Scientist: The target is a gammaproteobacterial antibiotic biosynthesis monooxygenase: MRKRVIIKSRVKEGVLDRFLPFLEKNLPNVRGFSGCLKVAVLFDSDSRNLIFDEAWLSIKRHRNYLDSIENNGVMDELVSYLESPPKVEYYDHLEL
The starting nanobody, numbered sequentially along its chain, is: QVQLVETGGGLVQPGGSLKLSCAASGSISSIIAMGWYRQAPGKQRELVATMFRRGNIISEDSVKGRFTISRDNAKNTVYLQMNSLKPEDTAVYYCNALSREYGFPGYWGQGTQVTVSS

Predicted structure:
Amino acid sequence: MRKRVIIKSRVKEGVLDRFLPFLEKNLPNVRGFSGCLKVAVLFDSDSRNLIFDEAWLSIKRHRNYLDSIENNGVMDELVSYLESPPKVEYYDHLEL
Amino acid sequence: QVQLVETGGGLVQPGGSLKLSCAASGSISSIIAMGWYRQAPGKQRELVATMFRRGNIISEDSVKGRFTISRDNAKNTVYLQMNSLKPEDTAVYYCNALSREYGFPGYWGQGTQVTVSS
């Protein structure tokens, strides 16, 4: 039921000082969205690789969030900071 | 379940023009953005221009004013008009479609070579 969502991309060279404020503005909106359990942002400064590490109640809840940011233009702005398209992967939590 | 077919690459002199086309087929109703990326030898693939379903366009700063992305919705095709080409525009150009299908797959074309050389 609960899903782990891993989103991978690479941040454009030279935009980090604009990208970080964008993230700070928008992270409360995703963390407060219905069905969101966790959002962490991981960044490797050498490669500029970026990971959103998220947990959601369901894939449907995560898709509802993505639809919301597609409709309000936040997705467009997010992609504008990236030099590779985001790759979204869904995982189940194993109870080990 | 989206197939992308790219055409229009080639060899051109500096200052010349090319128009790339990318036709999409399959589960096209799920596509939320289509655009172009390029990869020069020894470099990572980088965004050139993307058009979102909402009509918003994003372009790399180095191509603004020279490259124009457009779409023919009846043909499910995006175009990249490349004007004032420079040797540094030499790369393999890839079409990309971002889909909201399960797993949010990104679909890629096979690439078309653009070479700007005298």

Colleague: Every structure and every gain, loss or tie here is computed, not measured.

Scientist: What's the binding verdict on the nanobody replacements Arg54Gly, Asn56Arg, Leu98Pro and Tyr102Asn?

Colleague: Unfavorable: weaker predicted binding. Neither this mutant nor the starting nanobody settles into a reliable pose, so contacts can't explain it. The start remains the working design.

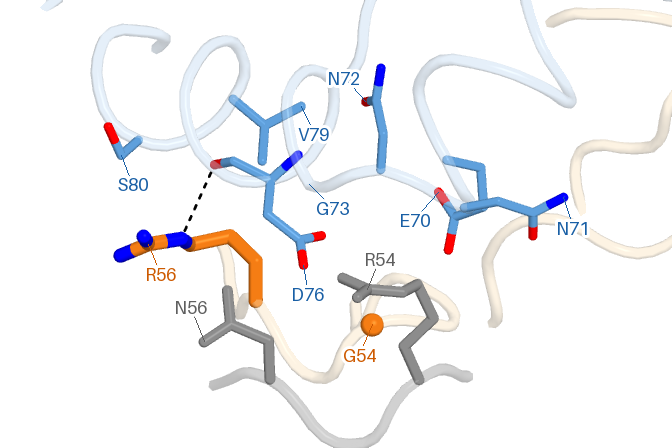
Binder Arg54Gly and Asn56Arg near target Glu70, Asn71 and Asp76, with old side chains gray, new ones orange and target residues blue. In every panel, a dashed line is a polar contact in that particular model; some don't hold up in repeat predictions, and the text doesn't count them.

Scientist: Briefly: Gly103Thr, Phe104Tyr and Pro105Tyr, and binding?

Colleague: They improve predicted binding greatly, and a well-defined pose appears. In CDR3, Thr103 hydrogen-bonds to the backbone of target Pro86 and Val88, where a loop becomes a strand. Binder Tyr104 nestles against target Leu66, Met75, Pro85, Pro86 and Val88, and hydrogen-bonds to Glu70; an aromatic ring with a polar tip suits that mostly greasy patch. Binder Tyr105 only grazes target Pro85. Credit belongs to the set, which becomes the working design.

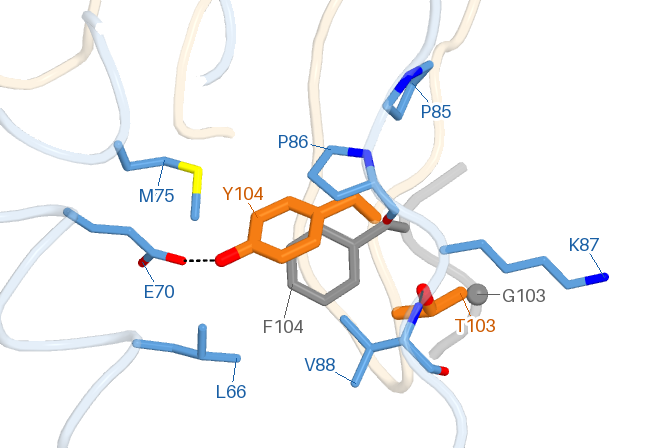
Binder Phe104Tyr and Gly103Thr by target Glu70, Met75, Pro86 and Val88, with the old binder overlaid on the new pose.

Scientist: Do Arg54Asn and Ile58Val leave it binding better or worse than the working design?

Colleague: Worse, by prediction. In CDR2, Arg54 forms a salt bridge with target Asp76 and hydrogen-bonds to the Asn71 backbone; the shorter, neutral asparagine hardly reaches either. Binder position 58 stays peripheral. Binder Asn56 gains a hydrogen bond to target Asp76, but Thr103 loses its bond to target Pro86.

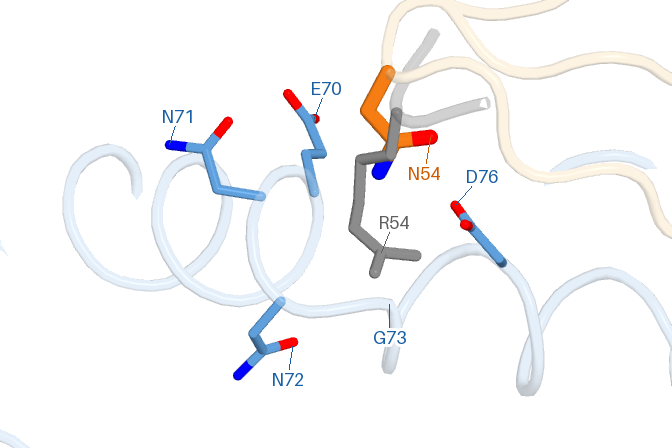
Binder Arg54Asn beside target Asn71 and Asp76.

Scientist: Does a mutant with Ile32Val, Phe52Met, Ile58Val and Tyr105Phe gain or lose affinity?

Colleague: It loses a lot of predicted affinity. Binder Phe52 rests on target Asp76 and Val79, whereas methionine only skims the surface. The pose shifts, and binder Arg54 loses its bond to target Asn71. Binder Val32, in CDR1, still meets target Glu70, and positions 58 and 105 remain marginal. The flat ring at 52 may help seat CDR2.

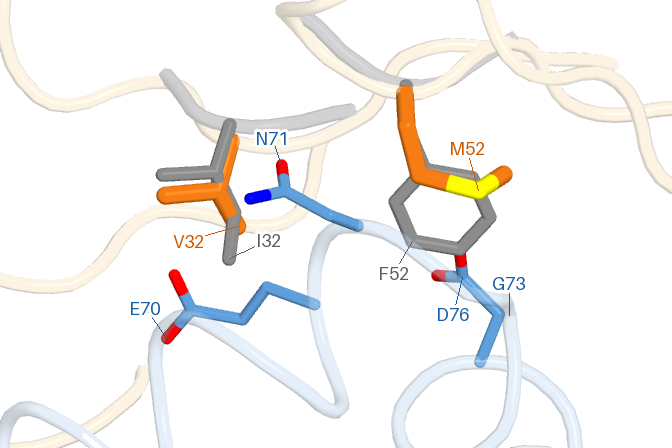
Binder Phe52Met and Ile32Val near target Glu70 and Asp76, with the old binder overlaid on the new pose.

Scientist: With Arg54Ser and Gly106Ala, does it retain, exceed or fall short of the working design's binding?

Colleague: It exceeds it in the prediction, and both replacements carry forward. Binder Ser54 trades arginine's salt bridge and wider reach for a hydrogen bond to target Asp76, which binder Asn56 now also bonds. Binder Ala106 rests on target Pro85, which glycine only brushed, though Tyr104 loses that contact. Either replacement could be responsible.

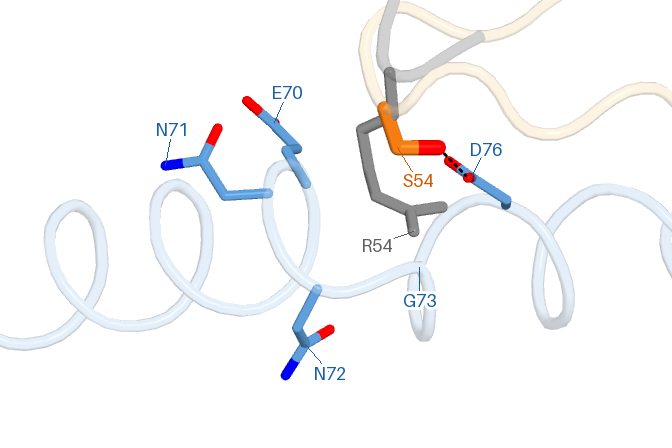
Binder Arg54Ser beside target Asn71 and Asp76.

Scientist: What's the verdict on Asn56Gly, Ile58Tyr, Leu98Tyr and Glu101His?

Colleague: Very unfavorable: much weaker predicted binding, with no reliable pose. In the working design, Asn56 bonds to target Asp76, Leu98 fits against target Val79 and Pro85, and the Glu101 backbone bonds to target Arg63. Glycine can't supply that side-chain bond, and the tyrosines may crowd the interface.

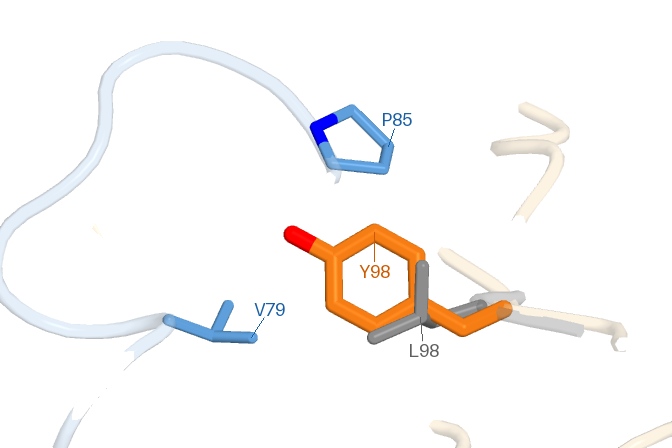
Binder Leu98Tyr by target Val79 and Pro85.

Scientist: Briefly: Ser54Arg, Tyr102Glu and Tyr104Phe?

Colleague: No real effect on predicted binding, so the working design stays. Binder Arg54 regains its salt bridge to target Asp76 as Asn56 lets go. Binder Glu102 gives up tyrosine's packing on target Tyr90 and its backbone bond to Arg63. Binder Phe104, lacking the hydroxyl, loses target Glu70 but keeps the greasy patch and adds a backbone bond to Pro86. Gains and losses may cancel.

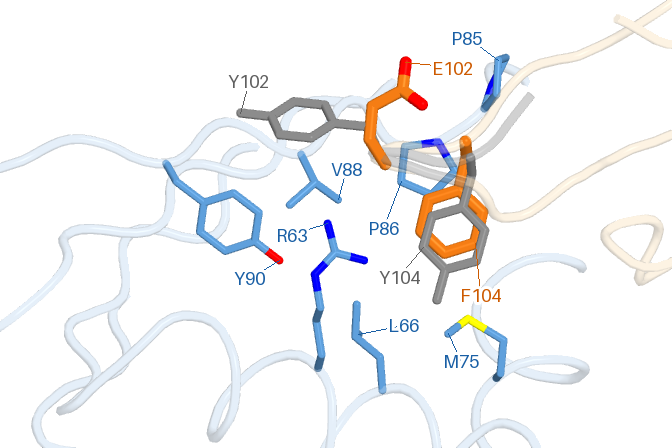
Binder Tyr104Phe and Tyr102Glu among target Arg63, Met75, Pro86 and Tyr90.

Scientist: Better or worse with Ile32Ala, Arg100Asn and Thr103Trp?

Colleague: Far worse, as modelled, and the pose becomes uncertain. Binder Arg100 normally forms salt bridges with Asp67 and Glu70 on a target helix, despite the like-charged Arg63 nearby. Asparagine lacks the charge, alanine at 32 has less reach toward target Glu70, and tryptophan lacks the hydroxyl with which Thr103 can bond the target's backbone.

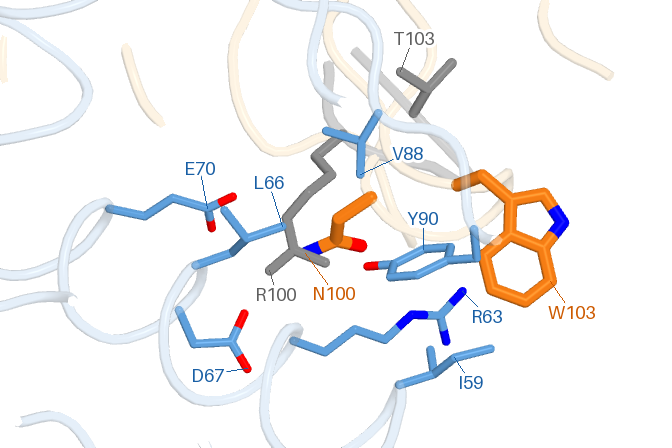
Binder Thr103Trp and Arg100Asn near target Asp67, Glu70 and Val88.

Scientist: Does it gain or lose affinity with Ile28Val, Phe52Tyr, Ile58Leu and Ser99Ala?

Colleague: It gains predicted affinity and becomes the working design. Binder Tyr52 covers target Asp76 and Val79 as phenylalanine does, Leu58 grazes target Ser80, and binder positions 28 and 99 make no lasting contact before or after. Binder Tyr104 picks up target Leu66, but the contacts explain little of the gain.

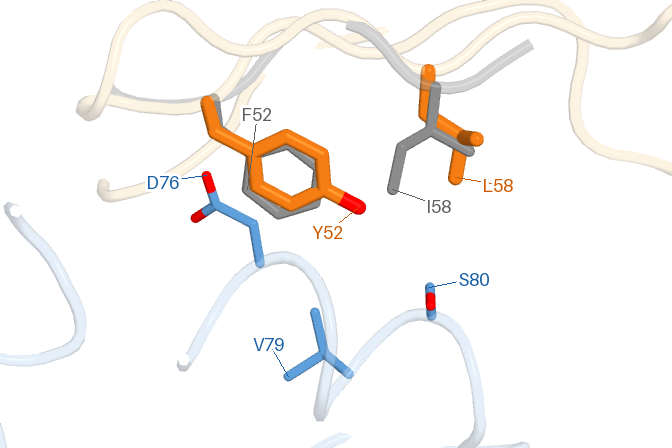
Binder Phe52Tyr and Ile58Leu near target Asp76, Val79 and Ser80.

Scientist: Does a mutant with Arg100Thr and Thr103Phe retain, exceed or fall short of that binding?

Colleague: It falls far short in the prediction, with no dependable pose. Threonine at 100 can't form arginine's salt bridges to target Asp67 and Glu70, and phenylalanine's side chain can't hydrogen-bond to the target's backbone. Either loss could unseat CDR3.

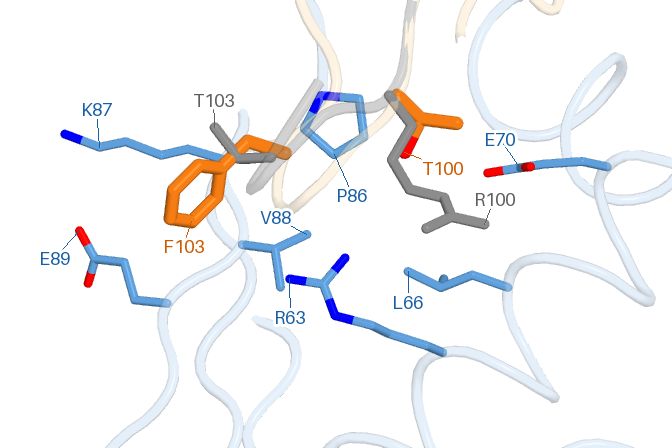
Binder Arg100Thr and Thr103Phe near target Glu70 and Val88, overlaid on the earlier pose.

Scientist: What's the verdict on Tyr52Leu, Arg100Tyr and Thr103Tyr?

Colleague: Strongly unfavorable for predicted binding, again without a trustworthy pose. The binder loses its ring over target Val79 and its positive charge beside Asp67 and Glu70. Tyrosine at 103 has a hydroxyl, but probably too far out to stand in for threonine's.

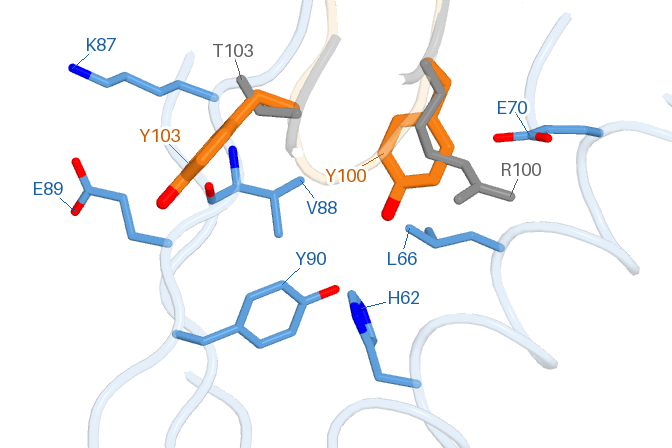
Binder Arg100Tyr and Thr103Tyr near target Glu70 and Val88, overlaid on the earlier pose.

Scientist: Briefly: Leu58Val, Tyr102Trp and Thr103Asn?

Colleague: They sharply impair predicted binding. Binder Asn103 keeps the bond to target Val88 and touches Lys87, but loses Pro86. Binder Trp102 keeps tyrosine's contacts and adds packing on target Arg63, while Val58 leaves target Ser80 and Tyr104 leaves target Leu66. Threonine's exact geometry may matter, though these modest changes don't fully explain the drop.

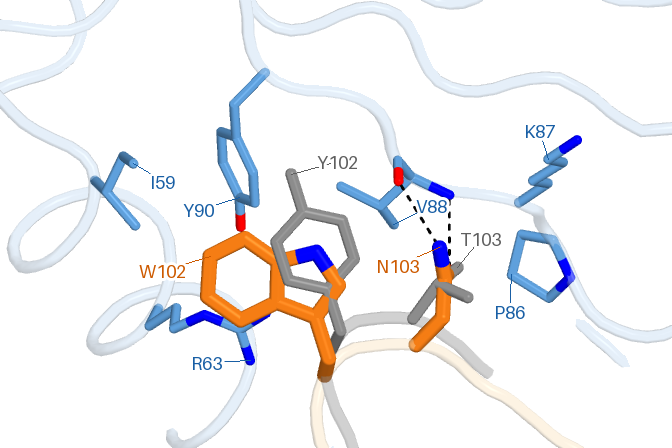
Binder Thr103Asn and Tyr102Trp by target Arg63, Pro86, Val88 and Tyr90.

Scientist: Better or worse with Arg53Lys and Asn56Trp?

Colleague: Much worse, by prediction. Binder Lys53 preserves arginine's salt bridge to target Glu70. Binder Trp56 lies across target Asp76, Glu77 and Ser80 but forfeits asparagine's hydrogen bond, and Tyr104 slips off target Leu66. Covering acidic groups without bonding to them is plausibly costly.

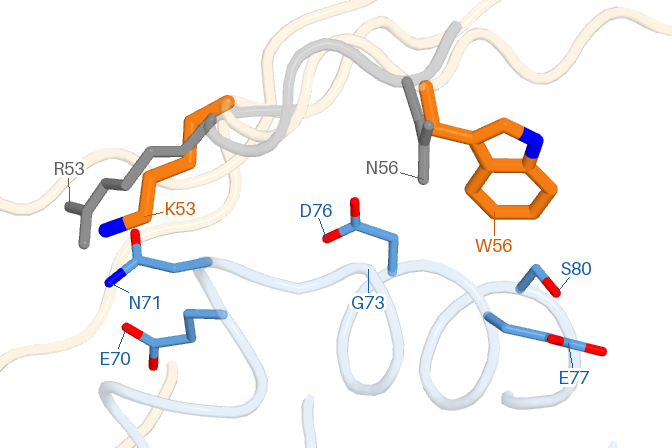
Binder Asn56Trp and Arg53Lys near target Glu70, Asp76 and Glu77.

Scientist: Do Tyr52Gln, Leu98Phe, Glu101Leu and Tyr104Ala gain or lose affinity?

Colleague: They lose predicted affinity heavily, and no convincing pose remains. Alanine can't fill Tyr104's place against target Leu66, Met75 and Val88. The other replacements may disturb packing on target Val79 and Pro85 and the backbone bond to Arg63, so blame can't be apportioned.

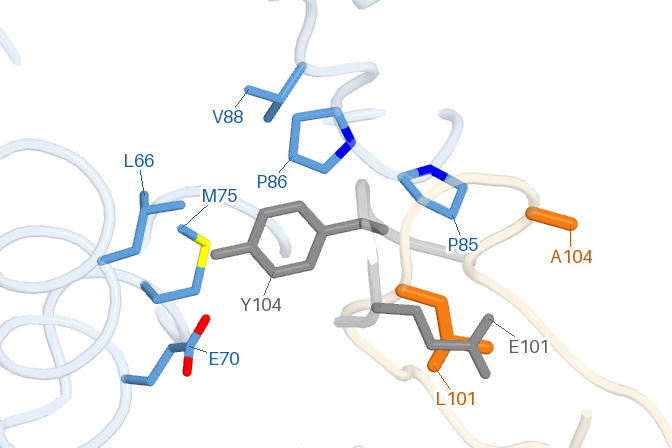
Binder Tyr104Ala and Glu101Leu near target Leu66, Met75 and Val88, overlaid on the earlier pose.

Scientist: With Ile32Leu, Tyr52Phe, Ser54Arg and Glu101Asp, is the working design's binding retained, exceeded or missed?

Colleague: Missed: predicted binding is weaker. Binder Leu32 and Phe52 keep their predecessors' contacts, and Arg54 bridges to target Asp76. But binder Asp101 and Tyr102 lose their backbone bonds to target Arg63, and binder Arg53 loses its salt bridge to target Glu70. Those losses seem to outweigh extra packing on target Ser80 and Pro85.

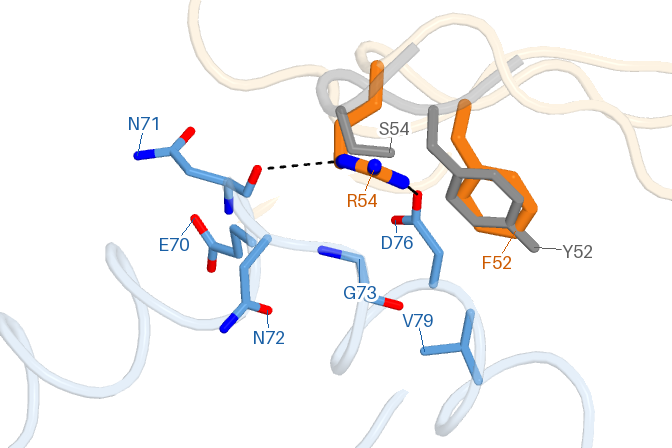
Binder Ser54Arg and Tyr52Phe by target Asn71, Asp76 and Val79.

Scientist: What's the verdict on Ile32Leu, Thr103Tyr and Tyr104Trp?

Colleague: Very unfavorable: far weaker predicted binding and no reliable pose. Leucine at 32 can still reach target Glu70, as we just saw, so suspicion falls on CDR3. Larger side chains there may disrupt both threonine's bonds to the target's backbone and tyrosine's fit against target Met75 and Val88.

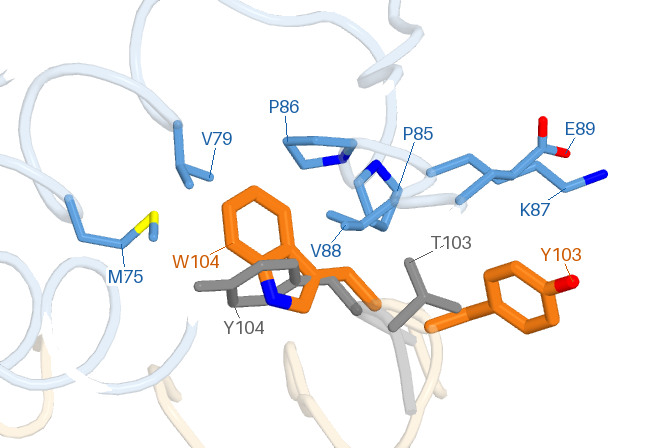
Binder Tyr104Trp and Thr103Tyr near target Met75, Pro86 and Val88.

Scientist: Which design comes out on top?

Colleague: The one carrying Ile28Val, Phe52Tyr, Arg54Ser, Ile58Leu, Ser99Ala, Gly103Thr, Phe104Tyr, Pro105Tyr and Gly106Ala, predicted to bind far better than the start: QVQLVETGGGLVQPGGSLKLSCAASGSVSSIIAMGWYRQAPGKQRELVATMYRSGNILSEDSVKGRFTISRDNAKNTVYLQMNSLKPEDTAVYYCNALAREYTYYAYWGQGTQVTVSS

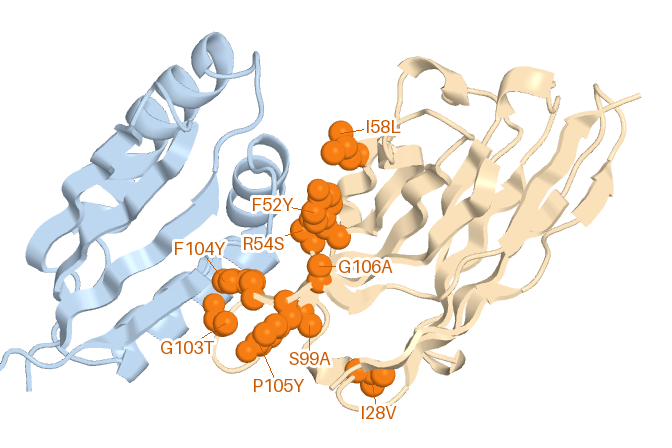
The whole final complex, target pale blue and binder pale orange, with side chains that differ from the start as orange spheres.

Scientist: So what does this target want from a binder?

Colleague: The predictions favor a CDR3 with Thr103 bonding the backbone of target Pro86 and Val88, tyrosine or perhaps phenylalanine at 104 on the neighboring greasy patch, and Arg100 facing target Asp67 and Glu70. Binder Leu98 and Ala106 supply compact nonpolar packing on target Pro85, while the backbone at 101 and 102 holds target Arg63. In CDR2, they favor an aromatic ring at 52 over target Val79, positive charge at 53 for target Glu70, and small hydrogen-bond donors, Ser54 and Asn56, for target Asp76.

They disfavor mutants that replace Thr103, remove the charge at 100, drop the ring at 52, put bulky rings at 56 or 98, or give 104 alanine or tryptophan. Because replacements always come in groups, each single-position preference remains an inference.